The target was a bacterial DUF4286 family protein: MSDLPEHMLIVTARVDPSVESEWNHWYDAVHLPEILDCPGFLDARRYVTAFDGQREYVTVYRLASPTALDGEIFNARRGWYQFAAHVTATVRAFTALKMETGS

The starting binder was a nanobody, numbered here sequentially along its chain: QVQLVESGGGLVQAGGSLRLSCAASGATFSIYIMTWFRQAPGKEREFVAAVFLSDGVTTYLPSVKGRFTISRDNAKNTVYLQMSSLKPEDTAVYYCGGIDAKSYGYRRRFKYWGQGTQVTVSS

Backbone model:
């Protein structure tokens, strides 16, 4: 991403170690591209951290507007498919915070 | 910058075989994932198969798993799709795409779609 997003969808996930490699390959090769083809999805990046010995993954999608989440194509493609029993995730949209200046 | 050139399509009877080729070239070349997609008339583009350059792992659309094999020749920067047991529903234009490892994020990074190669499977 060249700039920080005005609107974004954040997906956090933990995945069972037994399928983690397969899940990551599927996510990168299949799922992420299919979501990025949905109307209103502009780009994305995946992140990982190890905290307390466990990996947590974050996907940040840049959205054109929050209405991207209402589209039929996106709602047909979302989800973890064959990995559903092995993934714990949260999905939440955010809009850039606009702070008043105290001028 | 990467250029992708697909070849090997054609007309084949149901149950037959074809091998598609995707040759990659360019001034700077670093591909993370090489991917085949297909698009039939009136349908959305559909993922078919991918191979990861880092570990050689392959991923397939379930309906082609066991019938199609993706492979690569790193020395030639070429990826192949061996298709066997072809069915009329495999009829489509097949496109090669790639995700560039030099980018840190996932964008619409299939920048280079050749003209595609037509595969037609007659019943």

The site combined a helical stretch of the target, carrying H25, D28, A29, V30 and P33, with a strand carrying D43 and R45. At the outset, the nanobody's CDR1 and CDR2 loops and its framework residue F47 lay against the helical part, while CDR3 reached both parts. All structures and binding effects described here came from computed models of the complex, not from measurements.

## Variant 1: G105S

G105, in the binder's CDR3, had no consistent contact with the target. Replacing it with serine had a positive predicted effect, and this variant became the working design. S105 only grazed the target's D43, so the gain may have owed more to restraining a flexible loop than to a new contact.

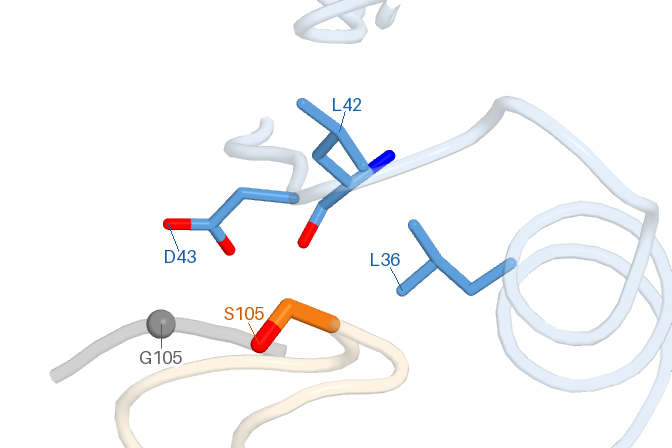
G105S near target L36, L42 and D43, with the old binder overlaid on the new pose, the old residue in gray, the new in orange and target residues in blue. Only one of the repeated predictions is pictured each time, with dashes for its possible hydrogen bonds; only those that persist from model to model count as bonds in the text.

## Variant 2: R108P

Proline replaced R108, another CDR3 residue with no stable partner at this stage. The predicted effect was negative, so arginine stayed. P108 brushed the target's D43, and the binder shifted, bringing its I99 against target P33. Proline restricts the backbone and may have forced an unhelpful loop shape.

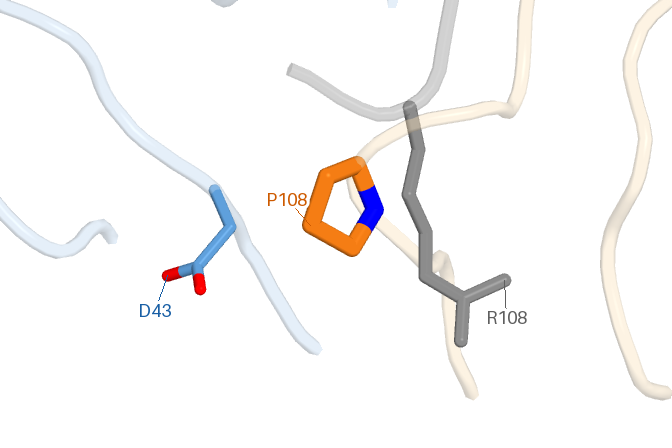
R108P beside target D43.

## Variant 3: V57T

In CDR2, V57 rested against the target's H25. Threonine is similar in shape but polar, and its predicted effect was negative. T57 still touched H25, but the binder's D55 lost its hydrogen bond to that histidine, a plausible cause of the decline.

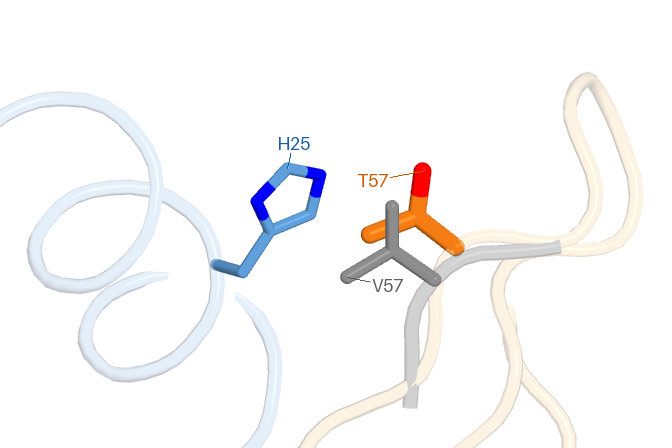
V57T beside target H25.

## Variant 4: A50Y and F52W

Two CDR2 residues grew together: A50, which just reached the target's A29, and F52, which lay across target H25, D28 and A29. The predicted effect was strongly negative, and both substitutions were dropped. The binder could no longer be placed reliably. Two larger rings may have crowded the helix, though neither could be blamed individually.

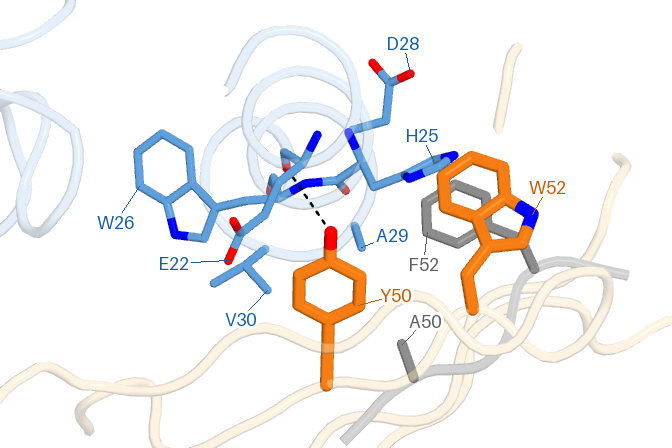
A50Y and F52W with target E22, H25, W26, D28, A29 and V30.

## Variant 5: Y32H

The binder's Y32, in CDR1, made glancing contact with the target's D28. With histidine there, the predicted effect was roughly neutral, and the working design kept tyrosine. H32 had no lasting contact, suggesting that this position contributed little.

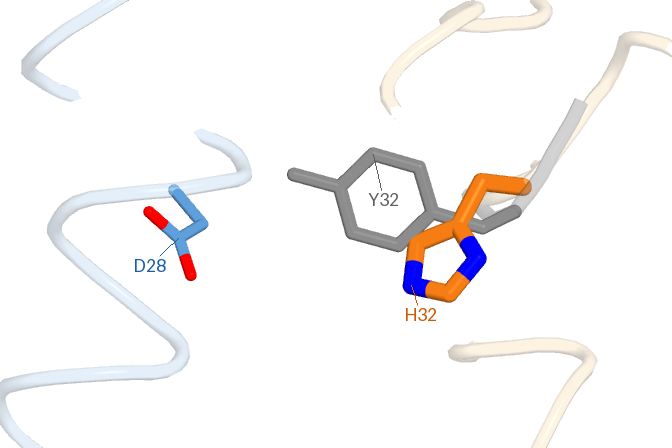
Y32H near target D28.

## Variant 6: V57G and F110Y

This variant removed the V57 side chain that leaned on target H25 and added a hydroxyl to CDR3's F110, which sat on target P33. The predicted effect was positive, and both substitutions were carried forward.

Y110 kept the P33 contact, packed against target A29 and hydrogen-bonded to its backbone, while G57 hardly reached H25. The binder also repositioned: its T59 met target H25, its K65 formed a salt bridge with target E22, and its R109 hydrogen-bonded to the backbone of target L36. Tyrosine plausibly supplied an anchor while glycine made room, but their contributions were not separated.

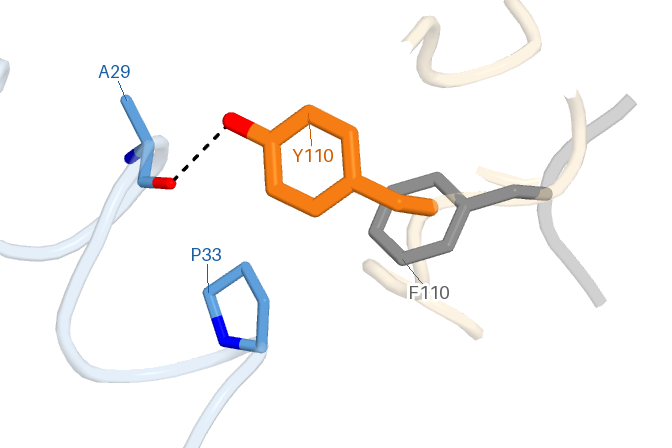
F110Y with target A29 and P33.

## Variant 7: I33T

CDR1's I33, which packed against the target's A29, became threonine. The predicted effect was negative. T33 held no regular contact, and the binder moved. Its Y32 gained packing and a hydrogen bond with target D28, but its K65, Y106 and R109 lost interactions with target E22, R45 and the L42 backbone, respectively. The larger, nonpolar isoleucine probably suited alanine's methyl group better and helped hold the binder's orientation.

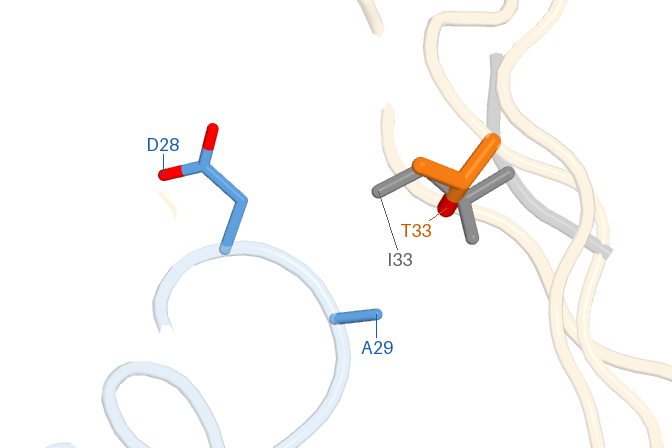
I33T near target D28 and A29.

## Variant 8: F52Y and Y106N

The binder's F52 covered target H25, D28 and A29. Its Y106, in CDR3, shared a backbone hydrogen bond with target A44 and both packed against and hydrogen-bonded to target R45. Changing them to tyrosine and asparagine had a negative predicted effect. Y52 no longer covered A29, and N106 only skimmed the target strand from D43 to R45. Either loss could have mattered.

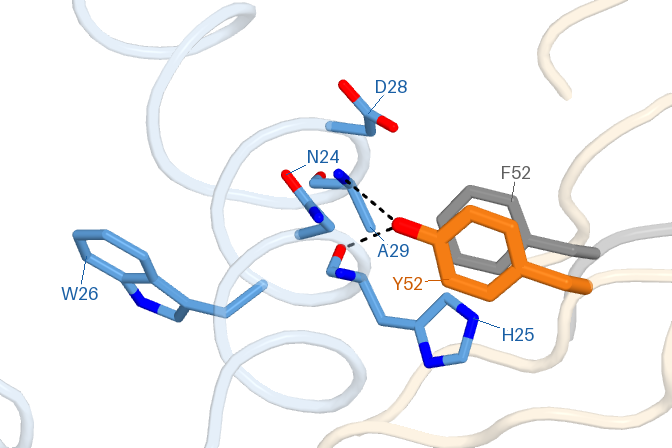
F52Y with target N24, H25, W26, D28 and A29.

## Variant 9: Y32G and Y106T

Glycine replaced the binder's Y32, by now without a steady partner, and threonine replaced Y106, which engaged target A44 and R45. Together their predicted effect was positive, and both joined the working design. G32 made no stable contact and T106 only brushed A44, so the contacts did not explain the gain. Evidently the modelled interface could do without the ring at 106.

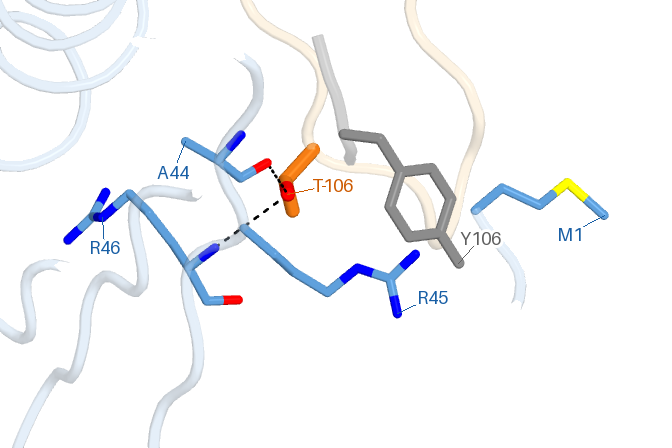
Y106T with target M1, A44, R45 and R46.

## Variant 10: F52Y and T106A

F52, still lying on target H25, D28 and A29, again became tyrosine, while T106, in light contact with target A44, became alanine. The predicted effect was negative. A106 had no consistent contact, and Y52 once more lost A29. The repetition suggested that an added hydroxyl fitted poorly against the helix, although F52Y was never tried alone.

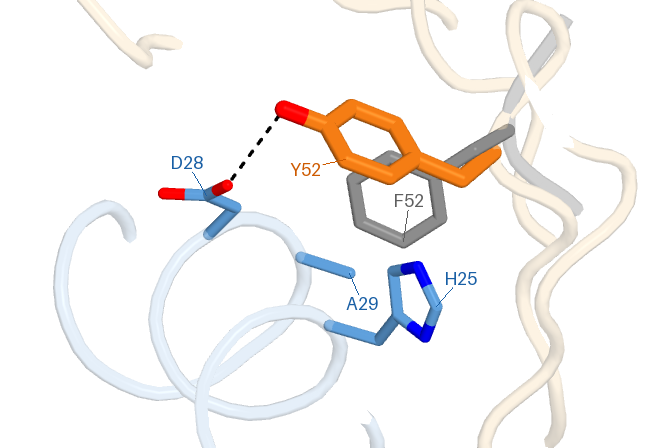
F52Y with target H25, D28 and A29.

## Variant 11: I99L

I99, early in CDR3, lay just within reach of the target's D28 and P33. Swapping it for leucine produced a negative predicted effect. The same faint contacts remained and offered no explanation; isoleucine's branching may have supported the loop better.

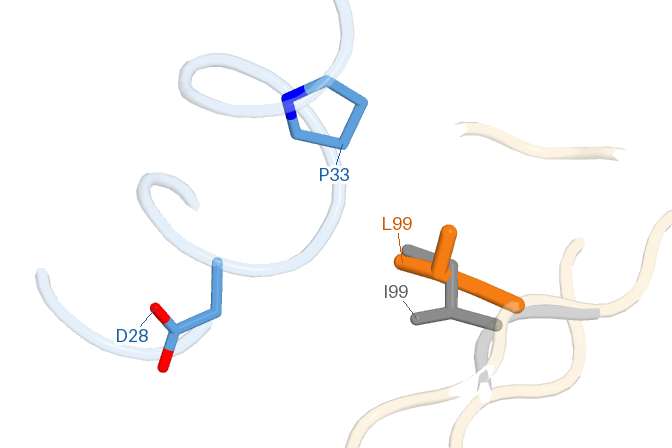
I99L near target D28 and P33.

## Variant 12: T58N and I99P

Asparagine replaced CDR2's T58, which grazed target H25, and proline replaced I99, at the edge of target D28 and P33. The pair had a large negative predicted effect. N58 still grazed H25, P99 lost contact, and the binder changed position. Proline may have distorted the base of CDR3, but a contribution from T58N could not be excluded.

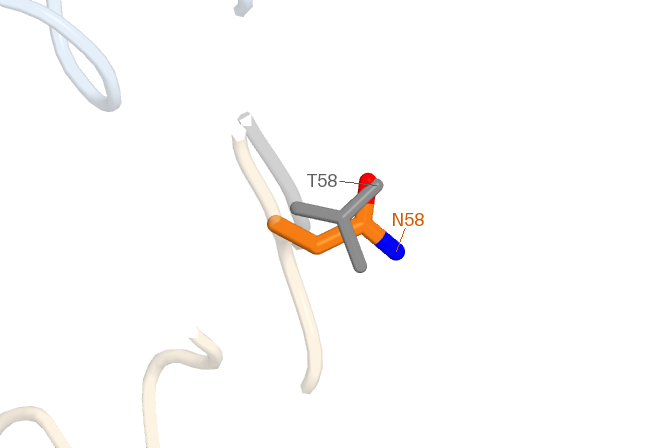
A close-up of T58N in the binder.

## Variant 13: R108I and Y110N

By now the binder's R108 lay against target D28 and L32 and formed a salt bridge with D28, while its Y110 touched target P33 and hydrogen-bonded to the A29 backbone. With isoleucine and asparagine in their places, the predicted effect was strongly negative. Neither new residue held on to the target, and a new salt bridge from binder K111 to target D37 did not compensate. The shorter side chains probably could not reach the helical surface.

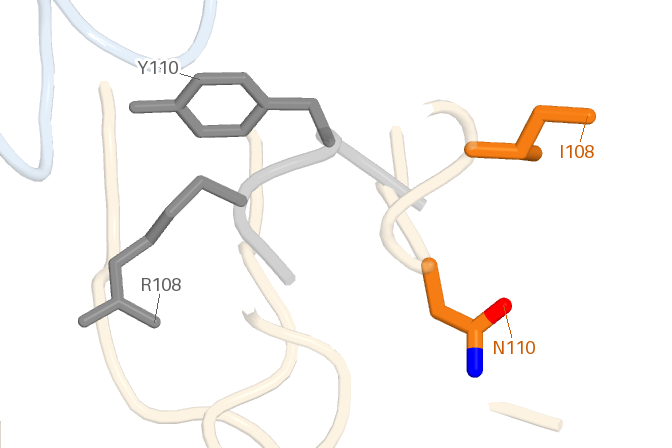
R108I and Y110N, with the old binder overlaid on the new pose.

## Variant 14: T106S and R108Q

T106, lightly touching target A44, became serine, and R108, engaged with target D28 and L32, became glutamine. The predicted effect came out negative. S106 brushed target L36, and Q108 found no steady partner. As the binder shifted, its Y104 picked up target D28, while its R109 traded contacts with target L36 and F41 for packing on P33. Losing the interactions at 108 was a likely cost, though the serine may also have contributed.

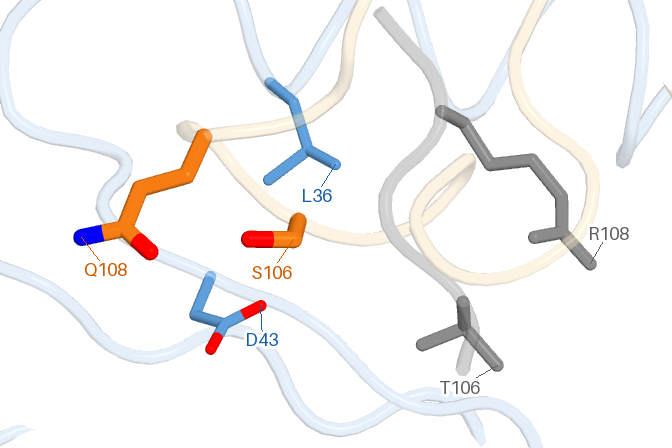
R108Q and T106S with target L36 and D43, the old binder overlaid on the new pose.

## Variant 15: R108Y

Tyrosine alone replaced R108, with its packing on target D28 and L32 and its salt bridge to D28. The predicted effect was positive, and the substitution was kept. Y108 spread across target D28, L32, L36 and R46. A broad ring against two leucines apparently outweighed losing the salt bridge, along with binder R109's packing on L36 and its hydrogen bond to the target's F41 backbone.

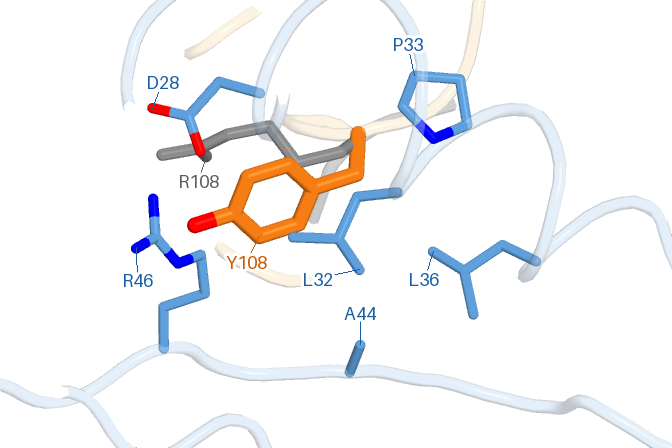
R108Y with target D28, L32, P33, L36, A44 and R46.

## Variant 16: Y110K

Lysine replaced Y110, which rested on target A29 and P33 and hydrogen-bonded to the A29 backbone. A strongly negative predicted effect followed. K110 made no lasting contact, and in the altered pose the binder's Y108 lost target D28, L32 and R46. New contacts from binder T106 to target L36 and binder K111 to target D37 fell short of compensating. The ring at 110 seemed to help position its neighbors as well as grip the target.

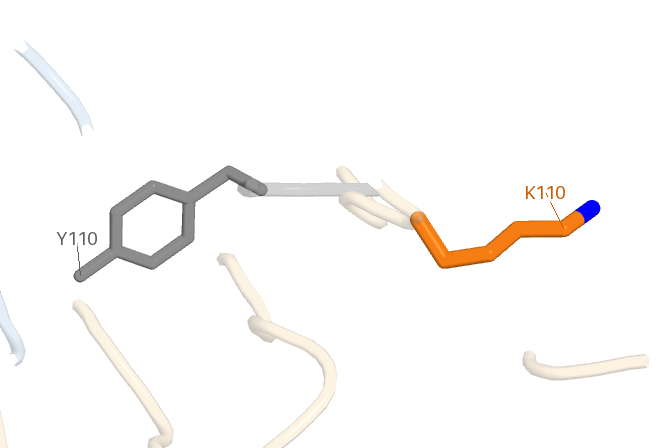
Y110K, with the old binder overlaid on the new pose.

## The final design

The best design was variant 15, which carried Y32G, V57G, G105S, Y106T, R108Y and F110Y: QVQLVESGGGLVQAGGSLRLSCAASGATFSIGIMTWFRQAPGKEREFVAAVFLSDGGTTYLPSVKGRFTISRDNAKNTVYLQMSSLKPEDTAVYYCGGIDAKSYSTRYRYKYWGQGTQVTVSS

Relative to the starting nanobody, the combined predicted effect was strongly positive, and the interface was modelled with confidence.

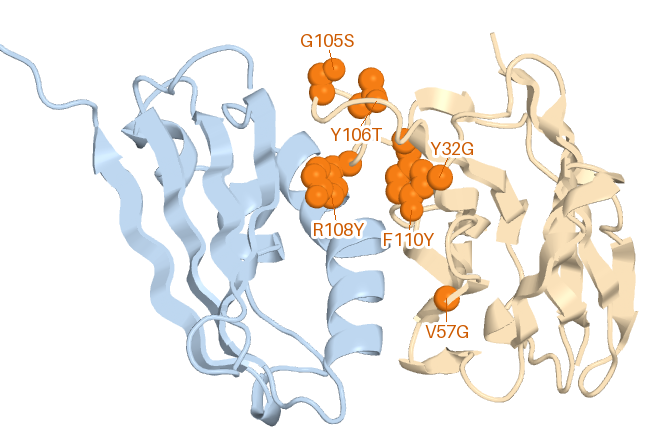
The final complex, with the target in pale blue, the binder in pale orange and side chains that differ from the start as orange spheres.

## What this target wants

The predictions favored aromatic side chains along the target's helical surface. In the binder, that meant tyrosine at 108 to cover target D28, L32, L36 and R46, tyrosine at 110 to rest on target P33 and bond to the A29 backbone, and phenylalanine at 52 across target H25, D28 and A29. The binder's nonpolar I33 and F47 completed this patch at target A29 and V30.

Around it, binder D55 and T59 met target H25, binder K65 paired with target E22, and binder Y104 and R109 held the target strand at R45, L42 and D43. Like F47, these were never substituted, so their importance was inferred from contacts alone. Small residues were accommodated at binder positions 32, 57, 105 and 106, and isoleucine was preferred at 99.

The predictions argued against extra bulk at binder positions 50 and 52 together, threonine at 33 or 57, proline at the CDR3 positions tried, and especially giving up the aromatic ring at 110. At 108, they favored broad packing over a salt bridge.